The target was a 2Fe-2S iron-sulfur cluster binding domain-containing protein from Pseudomonadota.

Target sequence: MPTLTFMLADGRRYQVTERVGRSVMDAALDHGVPGILGQCGGGCTCCTCHCYVDKRWADSFGQPHPDETEMLEYAFEPRTGSRLACQLRLTAVHEGLVIEVPARQA

Starting minibinder sequence: YLEVFREFIKKLNELYELFERNRGNKRVRKYVLREAMKLDRRFIRYMKRELRKTKNPEEKKLMKELIKEFFRKYAEFVEAVR

Here is the predicted structure of the unmutated complex.
Amino acid sequence: MPTLTFMLADGRRYQVTERVGRSVMDAALDHGVPGILGQCGGGCTCCTCHCYVDKRWADSFGQPHPDETEMLEYAFEPRTGSRLACQLRLTAVHEGLVIEVPARQA
Amino acid sequence: YLEVFREFIKKLNELYELFERNRGNKRVRKYVLREAMKLDRRFIRYMKRELRKTKNPEEKKLMKELIKEFFRKYAEFVEAVR
Repeated sequence: MPTLTFMLADGRRYQVTERVGRSVMDAALDHGVPGILGQCGGGCTCCTCHCYVDKRWADSFGQPHPDETEMLEYAFEPRTGSRLACQLRLTAVHEGLVIEVPARQA
Repeated sequence: YLEVFREFIKKLNELYELFERNRGNKRVRKYVLREAMKLDRRFIRYMKRELRKTKNPEEKKLMKELIKEFFRKYAEFVEAVR
């Protein structure tokens, strides 16, 4: 089970362990990580699970679907590495994954 | 699209009021969260369709700003209710 680090904009850090096959959003919600709200049901209909993936793992989640890319346009301060956490499925290679949480959603 | 945007915001506000009147009721909390998610899906589906039909760049910009505003309200709703 990979261990992830969520880095919040205010400097707080949350280290959580989650099962392979769960999403980064699931890990954040299940462990009470602030700042990832996640009420879109995985359909890319909102951007409340916006996060920044550390460059070391940028290619490990595959290419975002066009629906995700479109929705990221509406995210707060989108940048290189922006993803929707609900689209990021955990595998064994994600041990030590670092996720930055934006200062706010939308 | 402006009138439709206002209707979606009104409906989201009505869900928040229902939550407020029933604080502590877990069934109502789950209900309003589920209904808000349906509302969000309907809103973005509608606005994407309107964006595809629109050629005027000024109108497109306004539509995108309305989408951002709705998502901000939606995020505030989820944070307050959850």

All structures and binding outcomes described here were computed, and none was measured.

## Candidate 1: M37F and R82W

According to the structural model, M37F with R82W decreased binding. In binder helix 2, phenylalanine kept the methionine's contacts with target Q39 and C40 and added G41. At the binder's C-terminus, tryptophan lay against target L29 but gave up the arginine's hydrogen bond to the target L37 backbone. Binder F71 also lost target T45, and these losses may have outweighed the added packing. The starting design remained the running best.

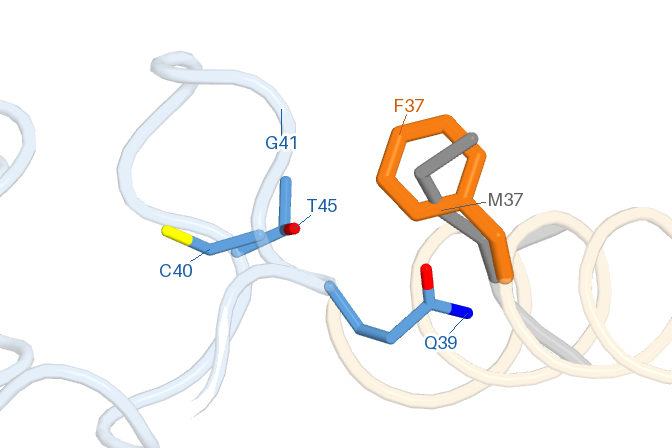
M37F beside target Q39, C40, G41 and T45, with the old side chain gray, the new one orange and target residues blue. Here and below, any dashes link polar atoms that lie close in one sampled model; a bond that most other predictions lack is treated as absent in the text.

## Candidate 2: L33I and R82I

Predicted binding dropped with L33I and R82I. Binder position 33 only grazed target Q39 with either side chain. Isoleucine at 82, whose side chain cannot form hydrogen bonds, replaced the bond to the target L37 backbone with marginal contacts, and binder Y74 stopped packing against target Q39. The contacts pointed more toward R82I, although neither mutation was tested alone.

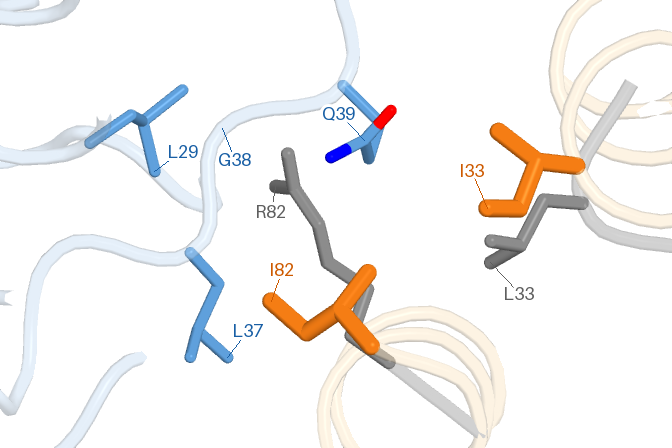
R82I and L33I with target L29, L37, G38 and Q39.

## Candidate 3: R41K and R82F

The modelled effect of R41K and R82F on binding was detrimental. Lysine at binder position 41 rested against target T45 as arginine had. Phenylalanine at 82 lost the backbone hydrogen bond and only brushed target L29, L37 and Q39, while binder F71 lost target T45. The aromatic ring apparently offered little in exchange, and the pair was discarded.

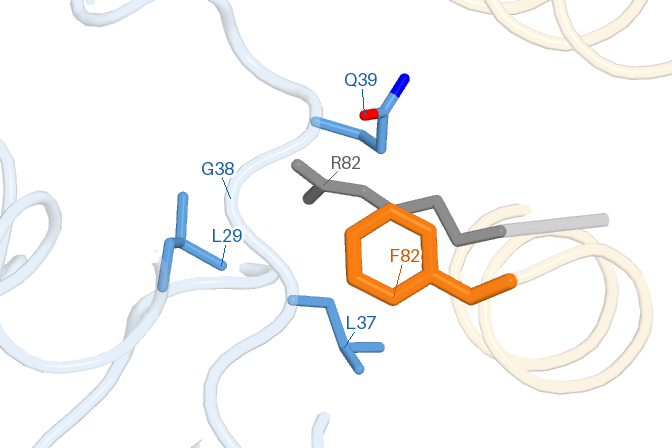
R82F with target L29, L37, G38 and Q39.

## Candidate 4: M37A and V78Y

Judged against the running best, M37A with V78Y conferred greatly diminished predicted binding. Alanine lost target C40 and scarcely reached Q39. In binder helix 3, tyrosine at 78 added target L37 to the valine's contact with Q39, but binder Y74, one turn away, lost target C46 and T48. Both the shortened side chain at 37 and crowding by the new ring were plausible causes.

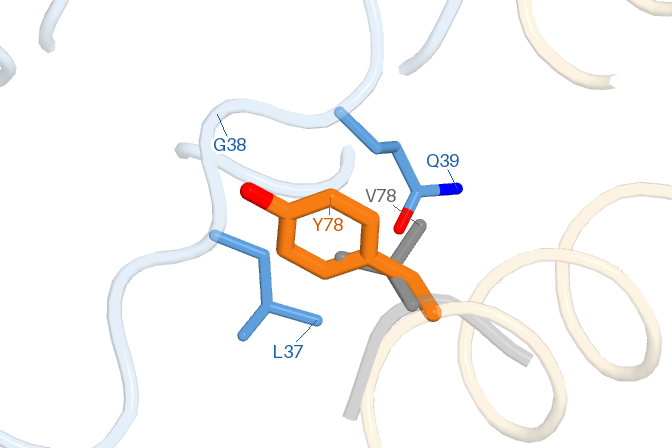
V78Y with target L37, G38 and Q39.

## Candidate 5: M37L and R72Y

Per the model, M37L with R72Y probably lowered affinity for the target. The branched leucine retained target C40 but not Q39, which the longer, more flexible methionine had also reached. Tyrosine at binder position 72 lay against target R104, whereas arginine had contacted A106. Reduced coverage of the target loop at Q39 may have contributed, and neither mutation was kept.

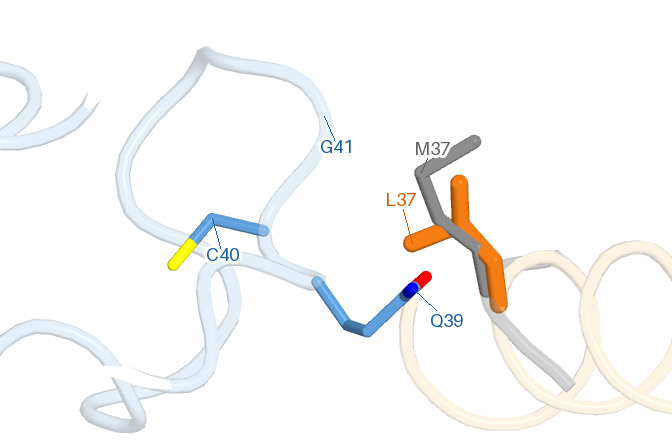
M37L with target Q39, C40 and G41.

## Candidate 6: M37L and K64M

M37L and K64M in the binder were expected to lower affinity sharply, and the complex could not be modelled with confidence. Binder K64 had lain against target E73 and Y74 and formed a salt bridge with E73, which neutral methionine cannot do. Because M37L had also appeared in the milder decline of candidate 5, losing this charge was the likelier source of the extra cost.

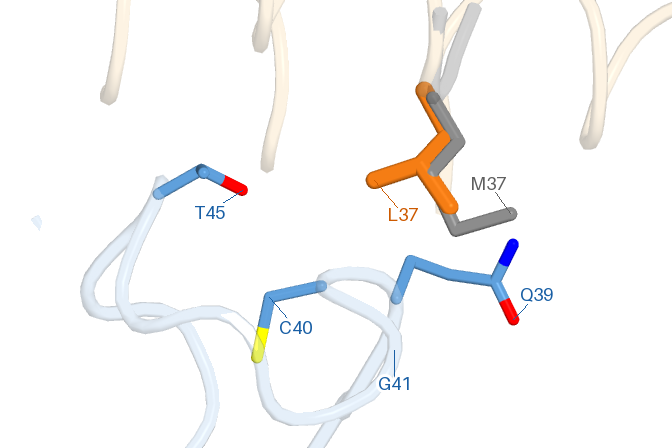
M37L laid onto the earlier design's pose, with target Q39, C40, G41 and T45.

## Candidate 7: I44T and K48W

According to the structural model, I44T with K48W greatly decreased binding. No reliable placement emerged, so only the former contacts could be interpreted. Binder I44 had rested on target T45 and M71, and binder K48 had paired with target E70. Threonine offers less nonpolar surface and tryptophan has no charge, so two neighboring supports on helix 2 were probably weakened together.

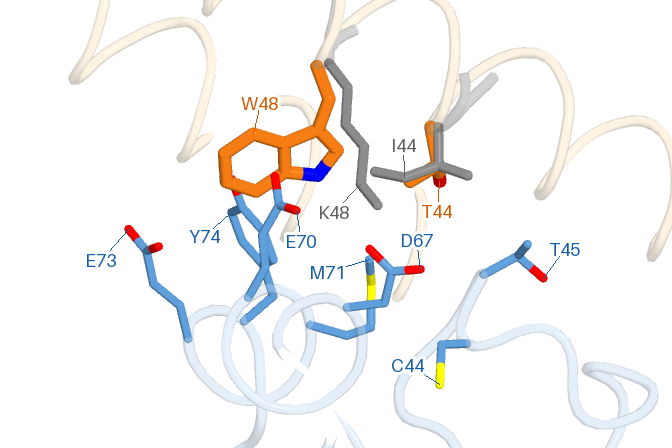
K48W and I44T laid onto the earlier design's pose, with target residues including T45, E70 and M71.

## Candidate 8: D40I and R82Q

Computed binding dropped steeply with D40I and R82Q, and the binder's position on the target became uncertain. Binder D40 had formed a hydrogen bond with target T45, which an isoleucine side chain cannot make. Glutamine at 82 remained polar but was shorter than the arginine that had reached the target L37 backbone. The two effects could not be separated.

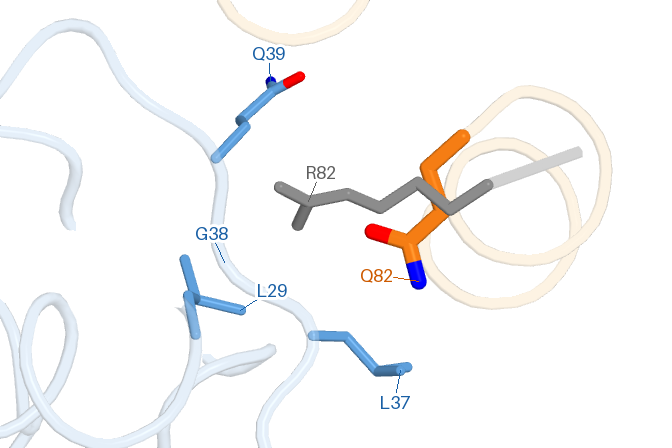
R82Q with target L29, L37, G38 and Q39.

## Candidate 9: I67V and R72I

The predicted effect of I67V and R72I on binding was strongly detrimental, with no dependable structure of the complex. In binder helix 3, I67 had contacted target Y74 and R72 had contacted target A106. Both replacements were shorter and may have fallen short of those partners, although the old contacts alone did not explain so large a decline.

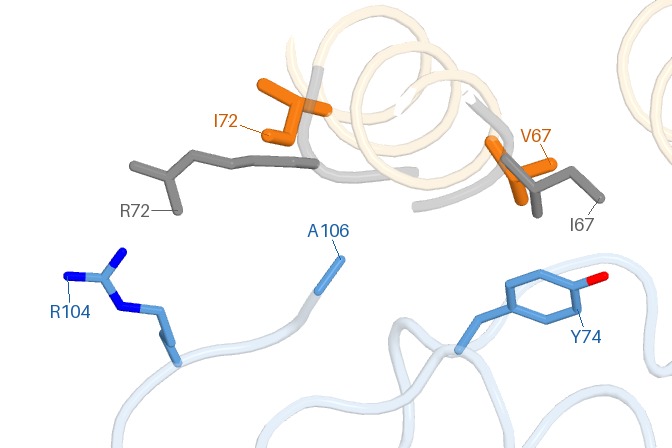
I67V and R72I with target Y74, R104 and A106.

## Candidate 10: A75L and R82Y

Relative to the running best, A75L with R82Y conferred much weaker modelled binding and left the binding geometry unresolved. The small binder A75 had sat against target Q105, where leucine may have been too bulky. Tyrosine at 82 also removed the arginine that had bonded to the target L37 backbone, so crowding at 75 remained only one possible cause.

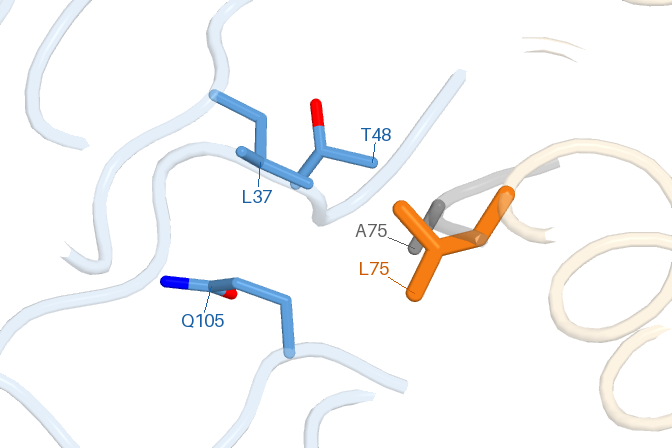
A75L with target L37, T48 and Q105.

## Candidate 11: D40L and L51V

Per the model, D40L with L51V probably lowered affinity. Leucine at binder position 40 lost the hydrogen bond to target T45 and only skimmed C46, while valine at 51 lost a faint contact with target Y74. Binder I44 and Y74 also parted from target T45 and C46, respectively. A new salt bridge from binder R52 to target E70 evidently did not compensate. As in candidate 8, the result suggested that position 40 suited a polar group.

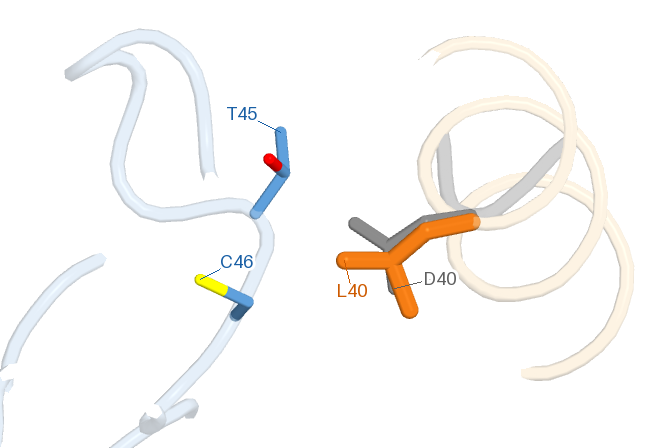
D40L with target T45 and C46.

## Candidate 12: I44M and A75G

I44M and A75G were expected to lower affinity substantially, and no trustworthy arrangement of the chains was obtained. Methionine put a more flexible side chain where isoleucine had met target T45 and M71. Glycine removed the methyl group facing target Q105 and, as a poor helix former, may have loosened binder helix 3. Neither mutation was retained.

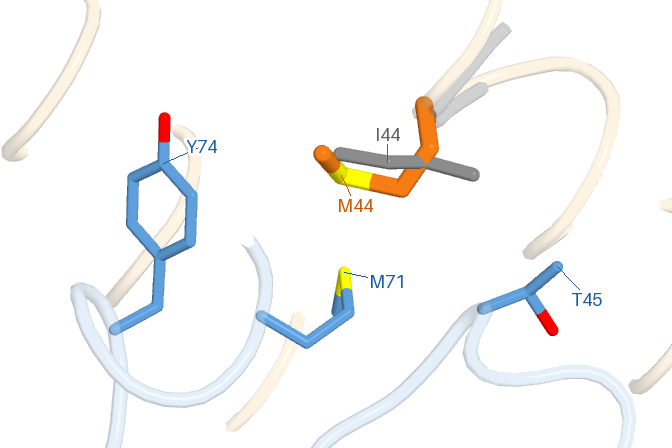
I44M with target T45, M71 and Y74.

## Candidate 13: R72M and Y74W

According to the structural model, R72M with Y74W decreased binding severely, leaving the new contacts undetermined. Binder Y74 had formed a hydrogen bond to the target Q39 backbone while fitting against Q39, C46 and T48. Tryptophan is larger and lacks the hydroxyl, so it may have fitted this site poorly. R72M also replaced the arginine beside target A106. The starting design was still the running best.

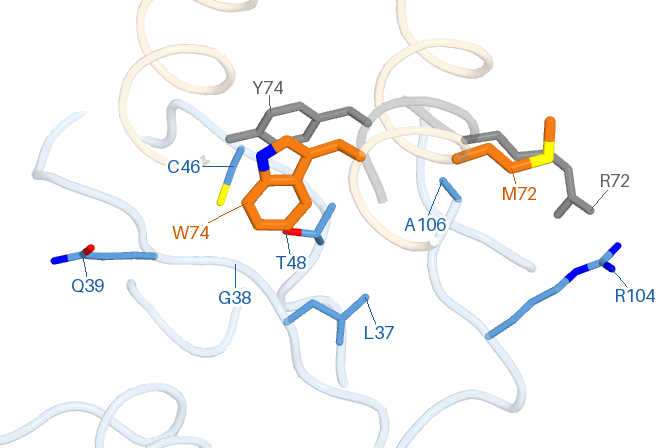
Y74W and R72M with target residues including Q39, C46, T48, R104 and A106.

## Candidate 14: Y1L and K48R

Predicted binding rose with Y1L and K48R. Arginine at binder position 48 preserved the lysine's packing and salt bridge with target E70 and added a hydrogen bond to the target C44 backbone. Its guanidinium group retains the positive charge while spreading hydrogen-bond donors over a wider area. Binder position 1 had no stable target contact before or after, making K48R the likelier contributor, though it was not tested alone. Both mutations entered the running best.

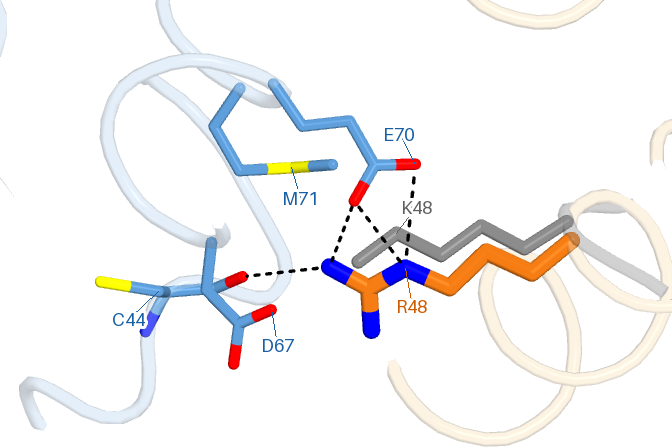
K48R with target C44, D67, E70 and M71.

## Candidate 15: K64H and I67F

The computed effect of K64H and I67F on binding was highly detrimental. Histidine at 64 formed a hydrogen bond with target Y74, but this shorter, mostly neutral residue lost the salt bridge to target E73. Phenylalanine at 67 stayed against target Y74. Binder R48 and V78 gained contacts with target D67 and L37, respectively, but the hydrogen bonds to target T45 and C44 disappeared, as did binder F71's contact with target C46. As in candidate 6, the charge at 64 appeared to matter. The pair was discarded.

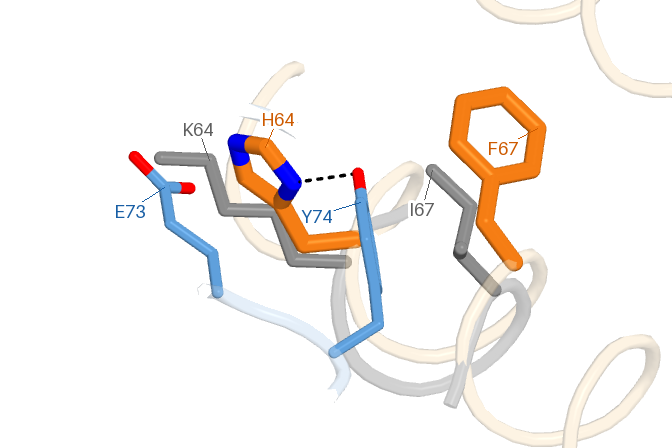
K64H and I67F with target E73 and Y74.

## Candidate 16: L51I and I67D

Judged against the running best, L51I with I67D conferred far weaker predicted binding, and the binder could not be placed reliably. L51I was a conservative change at a position that had hardly reached target Y74. I67D put a carboxylate where a nonpolar side chain had rested on that same ring, and the cost of burying a charge there was a plausible explanation.

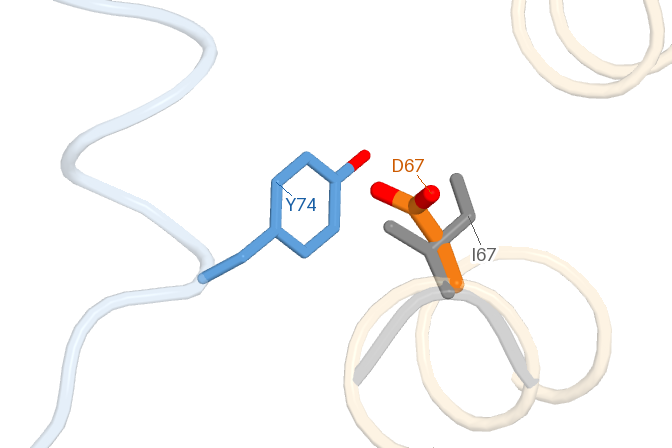
I67D laid onto the earlier design's pose, with target Y74.

## Candidate 17: D40N and I44Y

Per the model, D40N with I44Y probably boosted affinity. Asparagine kept binder position 40 polar and bonded to the backbone of target T45. Tyrosine at 44 retained target M71 and exchanged T45 for Y74, bringing a broad ring against a methionine and an aromatic side chain, a generally favorable pairing. Binder R48 gained a salt bridge with target D67.

These gains apparently outweighed the loss of binder F71's contact with target C46 and of the hydrogen bonds from binder R48 and R82 to the target C44 and L37 backbones. The R82 bond was therefore dispensable in this setting. Both mutations were carried forward with Y1L and K48R, their separate contributions unknown.

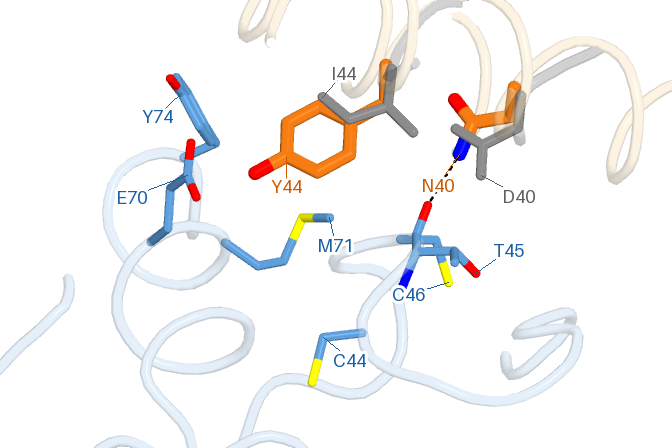
I44Y and D40N with target C44, T45, C46, E70, M71 and Y74.

## Candidate 18: L33E and R48L

L33E and R48L were expected to lower affinity markedly, and the model settled on no credible complex. Leucine at binder position 48 could not maintain the arginine's salt bridges with target D67 and E70. Glutamate added a charge at position 33, which had been only peripheral to target Q39. Together with candidates 7 and 14, this suggested a preference for positive charge at 48.

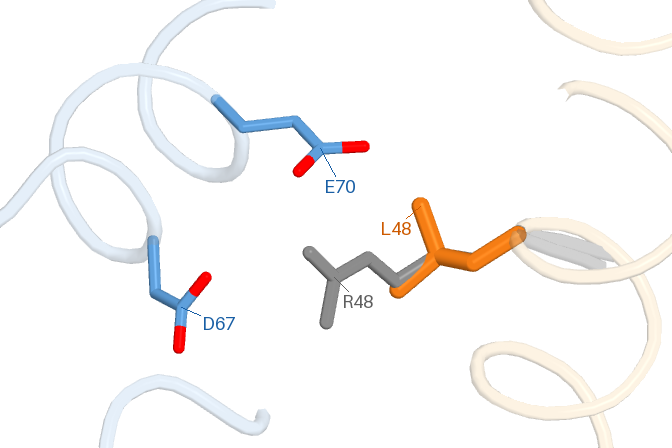
R48L laid onto the earlier design's pose, with target D67 and E70.

## Candidate 19: Y74K and E79Q

Modelled binding dropped with Y74K and E79Q. Lysine at binder position 74 kept the hydrogen bond to the target Q39 backbone but lost the ring's packing against target C46 and T48, suggesting that the bond alone was insufficient. Glutamine at 79 made only slight contact with target L37. Binder R52 gained a salt bridge with target E70, and binder R72 no longer sat close to the like charge of target R104, but neither change offset the decline. The mutations were not kept.

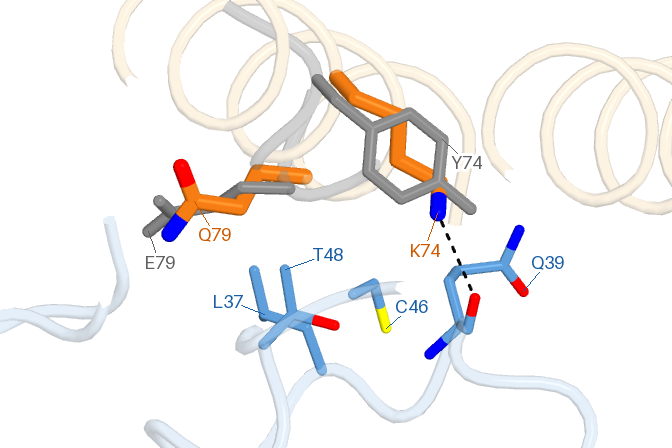
Y74K and E79Q with target L37, Q39, C46 and T48.

## Final design and target preferences

The best design overall was candidate 17, carrying Y1L, D40N, I44Y and K48R. Its predicted binding was far better than that of the starting design, and its interface was modelled with confidence.

Final sequence: LLEVFREFIKKLNELYELFERNRGNKRVRKYVLREAMKLNRRFYRYMRRELRKTKNPEEKKLMKELIKEFFRKYAEFVEAVR

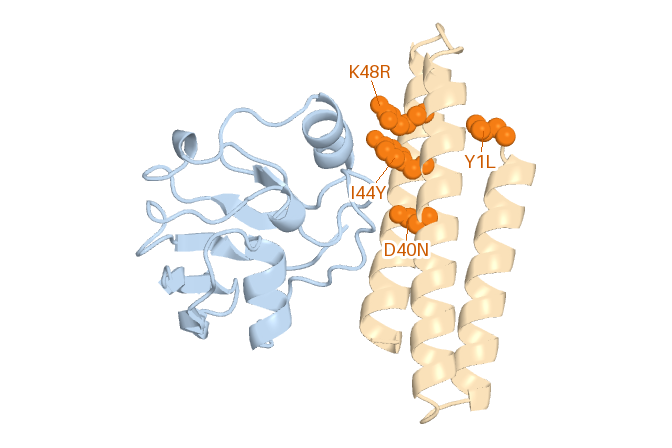
The final complex, with the target pale blue, the binder pale orange and side chains that differ from the start as orange spheres.

The predictions favored positive charges facing the target's acidic helical surface, with binder R48 pairing with target D67 and E70, and binder K64 with target E73. Alongside these, they favored aromatic or nonpolar side chains over target M71 and Y74, supplied by binder Y44, I67 and F71, although F71 was never varied.

Against the target's loops, they favored a hydrogen-bonding residue at binder position 40 for target T45, and a tyrosine at binder position 74 that both bonded to the target Q39 backbone and covered C46 and T48. Binder M37 beside target C40 and G41, the small binder A75 against target Q105, and binder R72 and R82 were all retained, since every candidate replacing one of them fared worse.

The changes to avoid, according to the predictions, were loss of positive charge at binder position 48 or 64, nonpolar residues at 40, an acid at 67, and added bulk at 74, 75 or 78. Because every candidate carried two mutations, each of these single-position preferences remained an inference.